# Substitutions in an antibody Fv against a Plesiomonas cytoplasmic protein

The target was a cytoplasmic protein from Plesiomonas.

Target sequence: MKLNETHVYACSPEQLLPYFTAPERVVAKYQGLKADKVRVMDHEVDGDSVTIATSRDMKNNAPAMLRSVLGDSNRLQQYEQWQLQENYYQCRIKVELVGIPVSIEGTLLITPTAEGCQNQIALDISCGIPFIGGKVTDYIVRDCRALMQSEYRYLQQQISADITTA

Starting Fv, numbered sequentially along each chain: VH: QVQLVQSGAEVKKPGASVKVSCKASGYTFIYYDINWVRQAPRQGLEWMGMIEAEDGETRYAQKFKDRVTMTRDTSTSTVYMELSSLRSEDTAVYYCARLSRARWFRPSEYWGQGTLVTVSS VL: DIVMTQTPLSLSVTPGQPASISCRSSESLLDAHGHNYLYWYLHKPGQPPQLLIYLASKRASGVPDRFSGSGSGTDFTLKISRVEAEDVGVYYCMQDFEVPYTFGGGTKVEIK

Computed backbone of the complex, before any changes:
Amino acid sequence: MKLNETHVYACSPEQLLPYFTAPERVVAKYQGLKADKVRVMDHEVDGDSVTIATSRDMKNNAPAMLRSVLGDSNRLQQYEQWQLQENYYQCRIKVELVGIPVSIEGTLLITPTAEGCQNQIALDISCGIPFIGGKVTDYIVRDCRALMQSEYRYLQQQISADITTA
Amino acid sequence: QVQLVQSGAEVKKPGASVKVSCKASGYTFIYYDINWVRQAPRQGLEWMGMIEAEDGETRYAQKFKDRVTMTRDTSTSTVYMELSSLRSEDTAVYYCARLSRARWFRPSEYWGQGTLVTVSS
Amino acid sequence: DIVMTQTPLSLSVTPGQPASISCRSSESLLDAHGHNYLYWYLHKPGQPPQLLIYLASKRASGVPDRFSGSGSGTDFTLKISRVEAEDVGVYYCMQDFEVPYTFGGGTKVEIK
């Protein structure tokens, strides 16, 4: 199941990137988005390559028919491999739900624009549960879209606050 | 660079307590957990427990839970492991480690240099 | 607690010959995504333990390709295709599938 979005920001790519690659900014972001037990699992910087992996607990609002599979809360483990080029940033991303064969894979691409920058997001959501996996995936796509919009608004507010205090 | 620097070797009598320190640097202390692992002479590696630096939550192996206390000081980025009611079999090298919680990707692990604790009468 | 059982307890190996170490867990280490939470460490005297293999089969950074891991569920194997002098030490399997984390009893590898 595919999910594509483009997020636009009134800042440079360099100003945006730390919200995805700096552990302090990433932890604060997920805490601000009401995640519980936000943890850094790995962070490595090697030249133009940045790896960051995190864990967080998120409550869900799954329909009753899916609750036996998803429960009330899910632990998400997220891996991001960033490649930092001179004028754009690429990411390969994978998210797994602990204990449930639901995963999200895709790419993020941060590029400059005339007014700042944009993040092009392309995700593929999959579920390995027989028979109901399509219904689980449909729910996860809707939930993921809502969470991505919340993250987008959070980042816009943080960037605006940073520019104002500069 | 990430570093874990432990306190120096100690000699203790049976029945005493020992407190080993592990000072972290090169990363944001409160975002990671610290584990303690020991090895007695001619014995295997033994996980003792872990502490979450942010909230101080601990988990101990059952063998040690009545004798071990792990604490941290966020102002100095330091973790402490205290083992009480020492016995001769507690003679070991004690390691602190930031073990990878990598579930499905390449881990990074960092270990302290080890602290020899000798328990003898 | 998950009990980790290693065999053999020791190996005496002629340089350049292969070595094989077995680890068995009392419970499955396999998760819903197909990951096996099994790790192999080498512990040399005077040094901290060194991670060799993670998730049963993946080599840690900087580890020579003569080291390989295999297995799934409860049965795991570490192989060294050609043992070198620097490979001397005690090898441990370890699980982090659940707390408490547990190590195998160790396998001492010596050069004959």
């Amino acid at each position: 199941m595919k999910l594509n979005e483009t997020h636009v920001y009134a800042c440079s790519p360099e100003q945006l990137l730390p919200y995805f690659t700096a552990p302090e900014r990433v932890v604060a972001k997920y805490q601000g988005l009401k995640a519980d037990k936000v943890r850094v699992m790995d962070h490595e910087v090697d030249g133009d390559s940045v790896t960051i992996a995190t864990s967080r607990d998120m409550k869900n609002n799954a329909p009753a028919m899916l609750r036996s599979v998803l429960g009330d809360s899910n632990r998400l483990q997220q891996y991001e491999q960033w490649q930092l080029q001179e004028n754009y940033y690429q990411c390969r991303i994978k998210v797994e739900l602990v204990g449930i064969p639901v995963s999200i894979e895709g790419t993020l691409l941060i590029t400059p624009t005339a007014e700042g920058c944009q993040n092009q997001i392309a995700l593929d959501i999959s579920c390995g549960i027989p028979f109901i996996g399509g219904k689980v995936t449909d729910y996860i796509v809707r939930d993921c879209r809502a969470l991505m919009q919340s993250e987008y608004r959070y980042l816009q507010q943080q960037i605006s606050a940073d520019i104002t205090t500069a | 660079q990430v570093q874990l620097v432990q306190s120096g070797a100690e000699v203790k009598k049976p029945g005493a307590s020992v407190k080993v320190s592990c000072k972290a640097s090169g990363y944001t202390f409160i975002y990671y957990d610290i584990n303690w692992v020991r090895q007695a002479p001619r014995q295997g590696l033994e996980w003792m427990g872990m502490i979450e630096a942010e909230d101080g939550e601990t988990r101990y192996a059952q063998k040690f839970k009545d004798r071990v206390t792990m604490t941290r000081d966020t102002s100095t980025s330091t973790v402490y492991m205290e083992l009480s009611s020492l016995r001769s079999e507690d003679t070991a090298v004690y390691y602190c480690a930031r073990l990878s919680r990598a579930r499905w990707f390449r881990p990074s692990e960092y270990w302290g240099q080890g602290t020899l604790v000798t328990v003898s009468s | 607690d998950i009990v980790m059982t290693q065999t053999p307890l020791s190996l005496s190996v002629t340089p350049g010959q292969p070595a094989s170490i077995s680890c068995r867990s009392s419970e499955s280490l396999l998760d819903a995504h197909g990951h096996n939470y099994l790790y192999w460490y080498l512990h040399k005297p005077g040094q901290p333990p060194q991670l060799l293999i993670y998730l049963a089969s993946k080599r840690a950074s900087g580890v020579p390709d003569r080291f390989s891991g295999s297995g799934s569920g409860t049965d795991f194997t570490l192989k060294i295709s050609r043992v070198e002098a620097e490979d001397v030490g005690v090898y441990y399997c370890m699980q982090d599938f659940e707390v408490p984390y547990t190590f195998g009893g160790g396998t001492k590898v010596e050069i004959k």

All structures were modelled, and all effects on binding were predicted from them rather than measured.

1. The variant with histidine in place of heavy Arg106 and phenylalanine in place of light His35 was predicted to bind worse than the start, which remained the working design. Light His35 had lain against target Glu96 and hydrogen-bonded to it, which a phenyl ring cannot do. Heavy 106 also lost its glancing contact with target Asp42 and Glu44. Gains elsewhere, including a salt bridge from heavy Arg103 to target Glu96, apparently did not compensate.

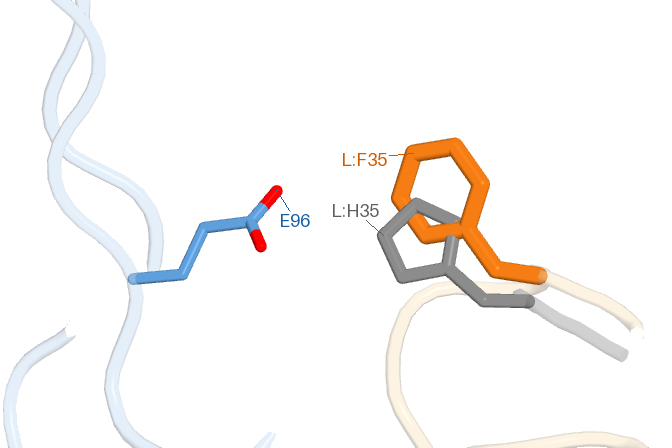
Phenylalanine (orange) in place of light His35 (gray), with target Glu96 in blue. In every panel, a dashed line is a polar contact in that particular model; the discussion ignores those that don't recur across predictions.

2. Arginine in place of heavy Thr28 was tried with tyrosine in place of heavy Arg103, and predicted binding dropped. The new arginine still touched target Glu24 but lacked the threonine's hydrogen bond, while heavy 103 traded target Gln77 for Tyr79. Either change could have been responsible.

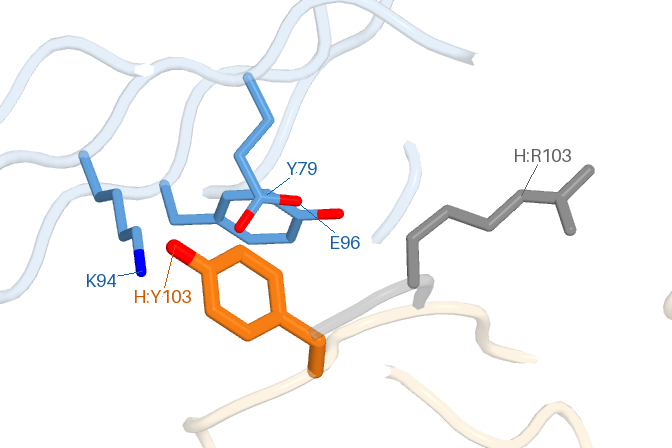
Tyrosine in place of heavy Arg103 near target Tyr79, Lys94 and Glu96, with the old binder laid onto the new pose.

3. Glycine in place of light His33 yielded a binder expected to grip far less firmly than the working design. The histidine had rested against target Glu96 and Pro101 and hydrogen-bonded to the backbone of target Leu97 and Ile100. The variant could not be placed reliably, suggesting that the ring had anchored the light chain at this loop.

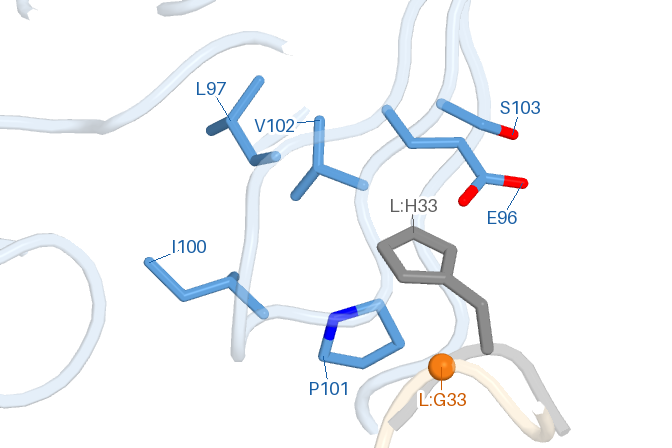
Glycine in place of light His33, laid onto the earlier pose beside target Glu96, Leu97, Ile100 and Pro101.

4. Alanine in place of heavy Pro107 would, by the prediction, improve binding, and this variant became the working design. The proline had only grazed target Asp42, and the alanine made no lasting contact, so the benefit was probably indirect. Removing proline may have let CDR-H3 settle differently: heavy Tyr32 gained a hydrogen bond to target Asp42 and heavy Phe105 reached target Arg92, although heavy Tyr31 left target Glu24.

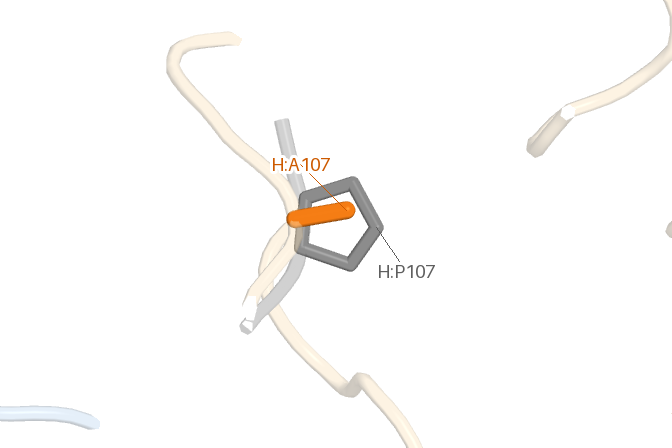
Alanine in place of heavy Pro107, with the old binder laid onto the new pose and no target residue near enough to draw.

5. In the variant with alanine in place of heavy Arg103 and glycine in place of light His35, computed binding was greatly diminished. In the working design the arginine leaned on target Tyr79 and the histidine hydrogen-bonded to target Glu96. Cutting both back left no dependable model of the complex, and their shares of the loss could not be separated.

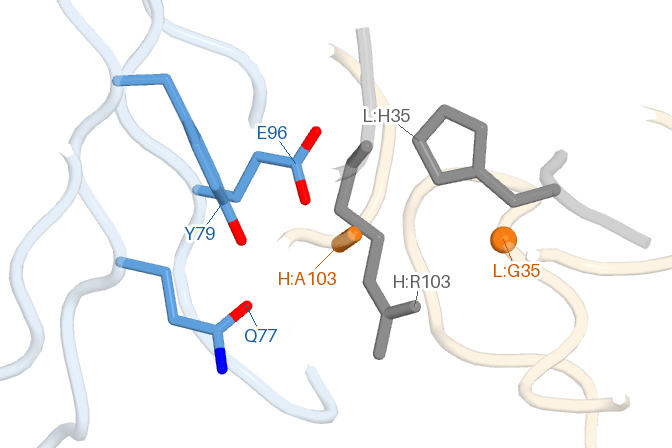
Alanine in place of heavy Arg103 and glycine in place of light His35, with target Gln77, Tyr79 and Glu96.

6. With methionine in place of heavy Arg101 and asparagine in place of heavy Ser108, predicted binding came out weaker than for the working design. The methionine met target Met41, where the arginine had had no stable partner, and the asparagine kept the serine's hydrogen bond to target Glu44. Apart from heavy Phe105 losing target Lys94, the contacts offered little explanation.

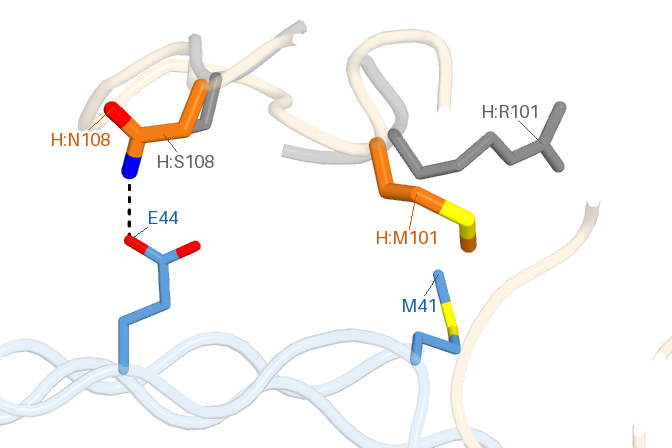
Asparagine in place of heavy Ser108 and methionine in place of heavy Arg101, with target Met41 and Glu44.

7. The variant with glutamate in place of heavy Tyr32 and glycine in place of heavy Asp33 was predicted to bind far worse. The tyrosine had hydrogen-bonded to target Asp42 and the backbone of target His43, and the aspartate had formed a salt bridge with target Arg39. All of these disappeared, and the Fv shifted on the target. The glutamate, which only brushed target Val40 and Met41, was probably ill suited to such an acidic strand.

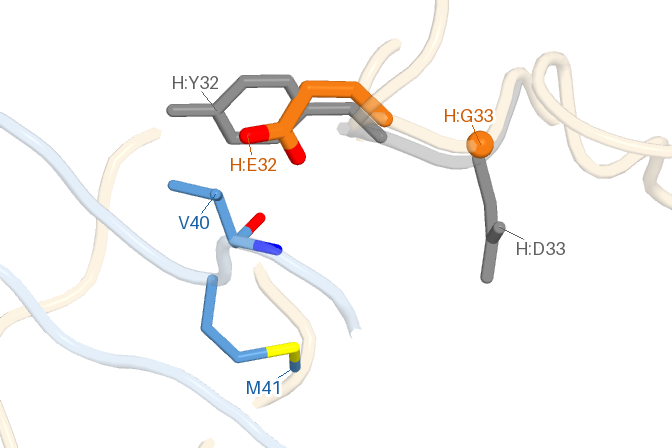
Glutamate in place of heavy Tyr32 and glycine in place of heavy Asp33 near target Val40 and Met41, with the old binder laid onto the new pose.

8. Aspartate in place of heavy Glu52 was tried with methionine in place of heavy Phe105, and predicted binding rose. The glutamate had scarcely reached target Arg39, whereas the shorter aspartate formed a salt bridge with it, as did heavy Glu54. The phenylalanine had spread across target Tyr79, Glu80, Gln81, Arg92 and Lys94, of which methionine retained Tyr79. Better charge pairing may have outweighed the lost packing, though neither substitution was tested alone. Both were carried forward.

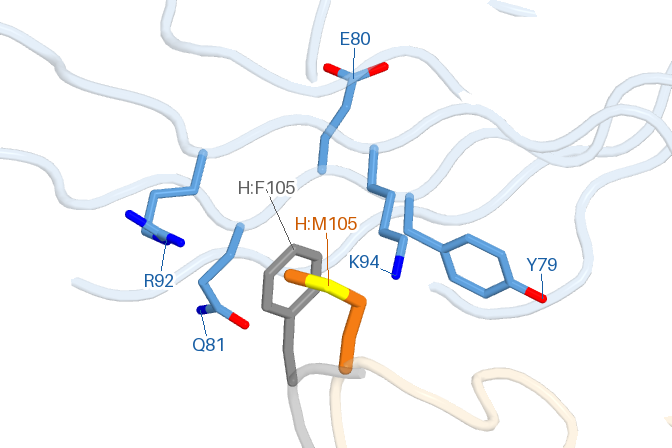
Methionine in place of heavy Phe105, with target Tyr79, Glu80, Gln81, Arg92 and Lys94.

9. Glutamine in place of heavy Leu99 and valine in place of light Ala32 yielded a binder expected to grip more firmly, and both joined the working design. Valine met the same target residues as alanine, Gly99, Ile100 and Pro101, perhaps covering that nonpolar loop more fully. Heavy 99 had no persistent contact before or after. Next to it, however, heavy Ser100 gained a hydrogen bond to target Asp42, and heavy Arg101 a backbone-to-backbone bond with target Met41, so either substitution might have contributed.

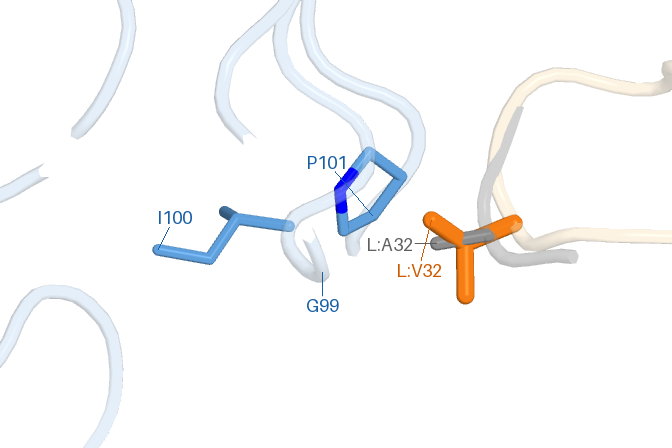
Valine in place of light Ala32, with target Gly99, Ile100 and Pro101.

10. Lysine in place of heavy Arg106 together with tyrosine in place of light His33 would, by the prediction, severely compromise binding. By now the arginine bridged target Asp42 and Glu44 and lay against target Thr51 and Tyr79. Lysine, lacking the broad guanidinium group, kept only the Glu44 bridge. The tyrosine still bonded to the target backbone, exchanging Val102 for Gly99, but its bulk may have disturbed its neighbours: light Val32 lost target Gly99 and heavy Trp104 lost target Glu96.

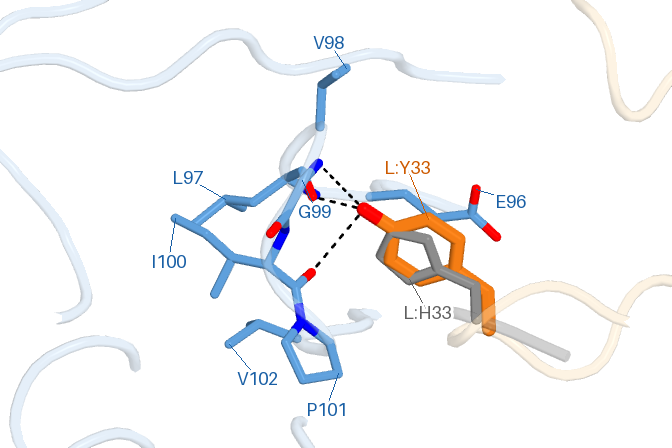
Tyrosine in place of light His33, with target Glu96 through Val102.

11. In the variant with phenylalanine in place of heavy Asp52 and glutamate in place of heavy Ala102, computed binding was sharply diminished. No trustworthy placement emerged, so only the old contacts offered clues. Phenylalanine could not replace the salt bridge to target Arg39. The alanine had sat just within reach of target Met41, Asp42, Ala53 and Tyr79, where a glutamate might have been both crowded and repelled.

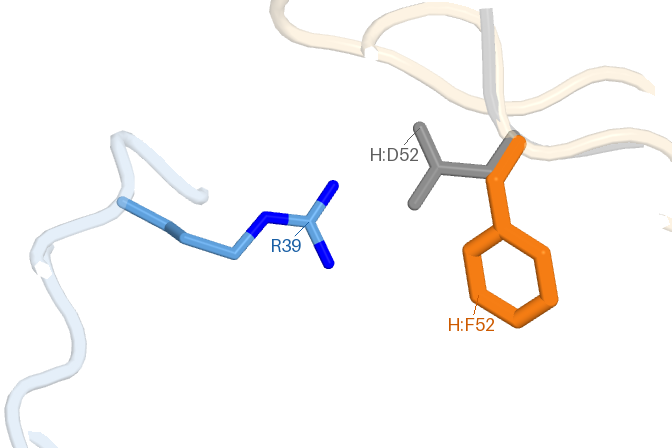
Phenylalanine in place of heavy Asp52, laid onto the earlier pose beside target Arg39.

12. With asparagine in place of heavy Tyr32 and methionine in place of heavy Arg101, predicted binding came out much weaker than for the working design. Heavy 32 gave up target Asp42 and His43 for a bond to the backbone of target Met41. The methionine removed a positive charge near target Arg39 and touched target Met41, Ala53 and Thr54, but lost the arginine's bonds to the backbone of target Val40 and Met41. The Fv moved, and heavy Ser100 let go of target Asp42. The new packing seemed a poor exchange for this hydrogen-bond network.

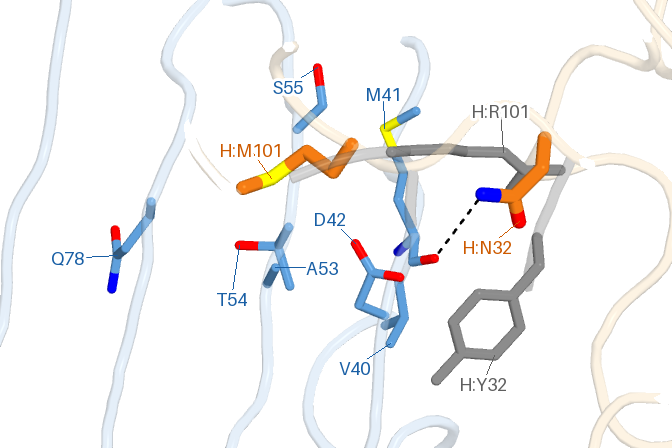
Methionine in place of heavy Arg101 and asparagine in place of heavy Tyr32, with target Val40, Met41, Asp42, Ala53 and Thr54.

13. The variant with valine in place of heavy Tyr32 was predicted to bind worse. Short and without a hydroxyl, valine made no sustained contact where the tyrosine had held target Asp42 and the backbone of target His43. This single substitution indicated that the tyrosine mattered in itself.

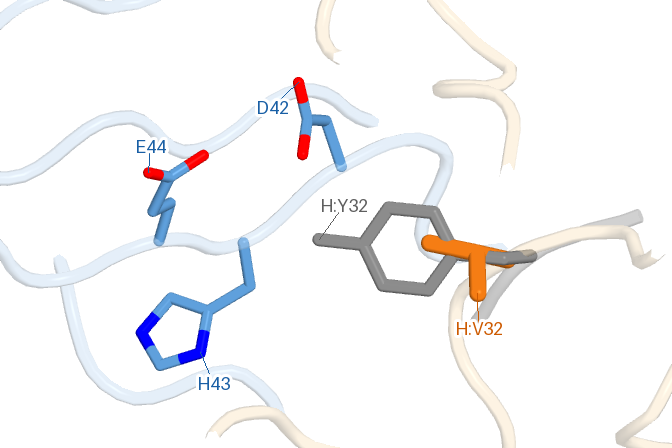
Valine in place of heavy Tyr32, with target Asp42, His43 and Glu44.

14. Methionine in place of heavy Tyr31 was tried with leucine in place of light His33, and predicted binding dropped steeply. The tyrosine had covered target Pro23, Val40 and His43, and the histidine had bonded to the backbone of target Leu97, Ile100 and Val102. The complex could not be modelled with confidence. Leucine's lack of a polar group was a plausible cause, though losing the tyrosine may also have counted.

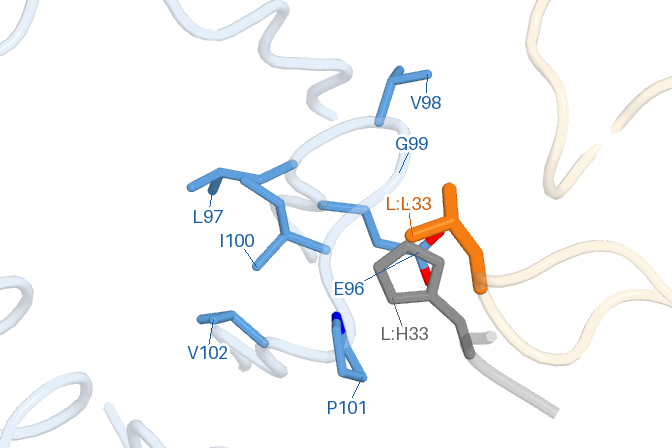
Leucine in place of light His33, with target Glu96 through Val102.

The best design overall was variant 9, predicted to bind far better than the start and with a confidently modelled interface. It carried heavy Asp52, Gln99, Met105 and Ala107, along with light Val32.

Final sequence: VH: QVQLVQSGAEVKKPGASVKVSCKASGYTFIYYDINWVRQAPRQGLEWMGMIDAEDGETRYAQKFKDRVTMTRDTSTSTVYMELSSLRSEDTAVYYCARQSRARWMRASEYWGQGTLVTVSS VL: DIVMTQTPLSLSVTPGQPASISCRSSESLLDVHGHNYLYWYLHKPGQPPQLLIYLASKRASGVPDRFSGSGSGTDFTLKISRVEAEDVGVYYCMQDFEVPYTFGGGTKVEIK

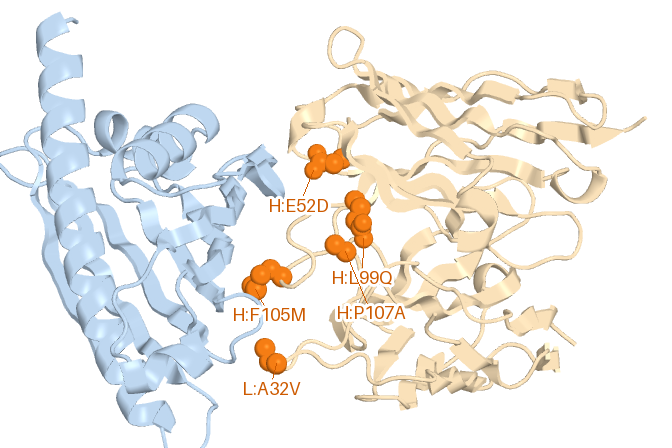
The final complex, with the target in pale blue, the binder in pale orange and the side chains that differ from the start as orange spheres.

Along the target strand from Arg39 to Glu44, the predictions favored matched charges and hydrogen bonds. Heavy Asp52 and Glu54 paired with target Arg39, heavy Arg106 spanned target Asp42 and Glu44, and heavy Tyr32 and Ser100 bonded to target Asp42. Heavy Arg101 held the strand's backbone, while heavy Tyr31, Trp104 and Met105 supplied large side chains for packing on and around it. Alanine was preferred to proline at heavy 107. From target Glu96 to Val102, the predictions favored a small nonpolar side chain at light 32 and hydrogen-bonding histidines at light 33 and 35.

They argued most directly against stripping the side chain from light His33 or shortening heavy Tyr32, and every variant that replaced either fared worse. On the weaker evidence of paired substitutions, they also disfavored replacing heavy Arg101, Arg103 or Arg106, adding acids near target Asp42, and trading polar contacts for hydrophobic bulk.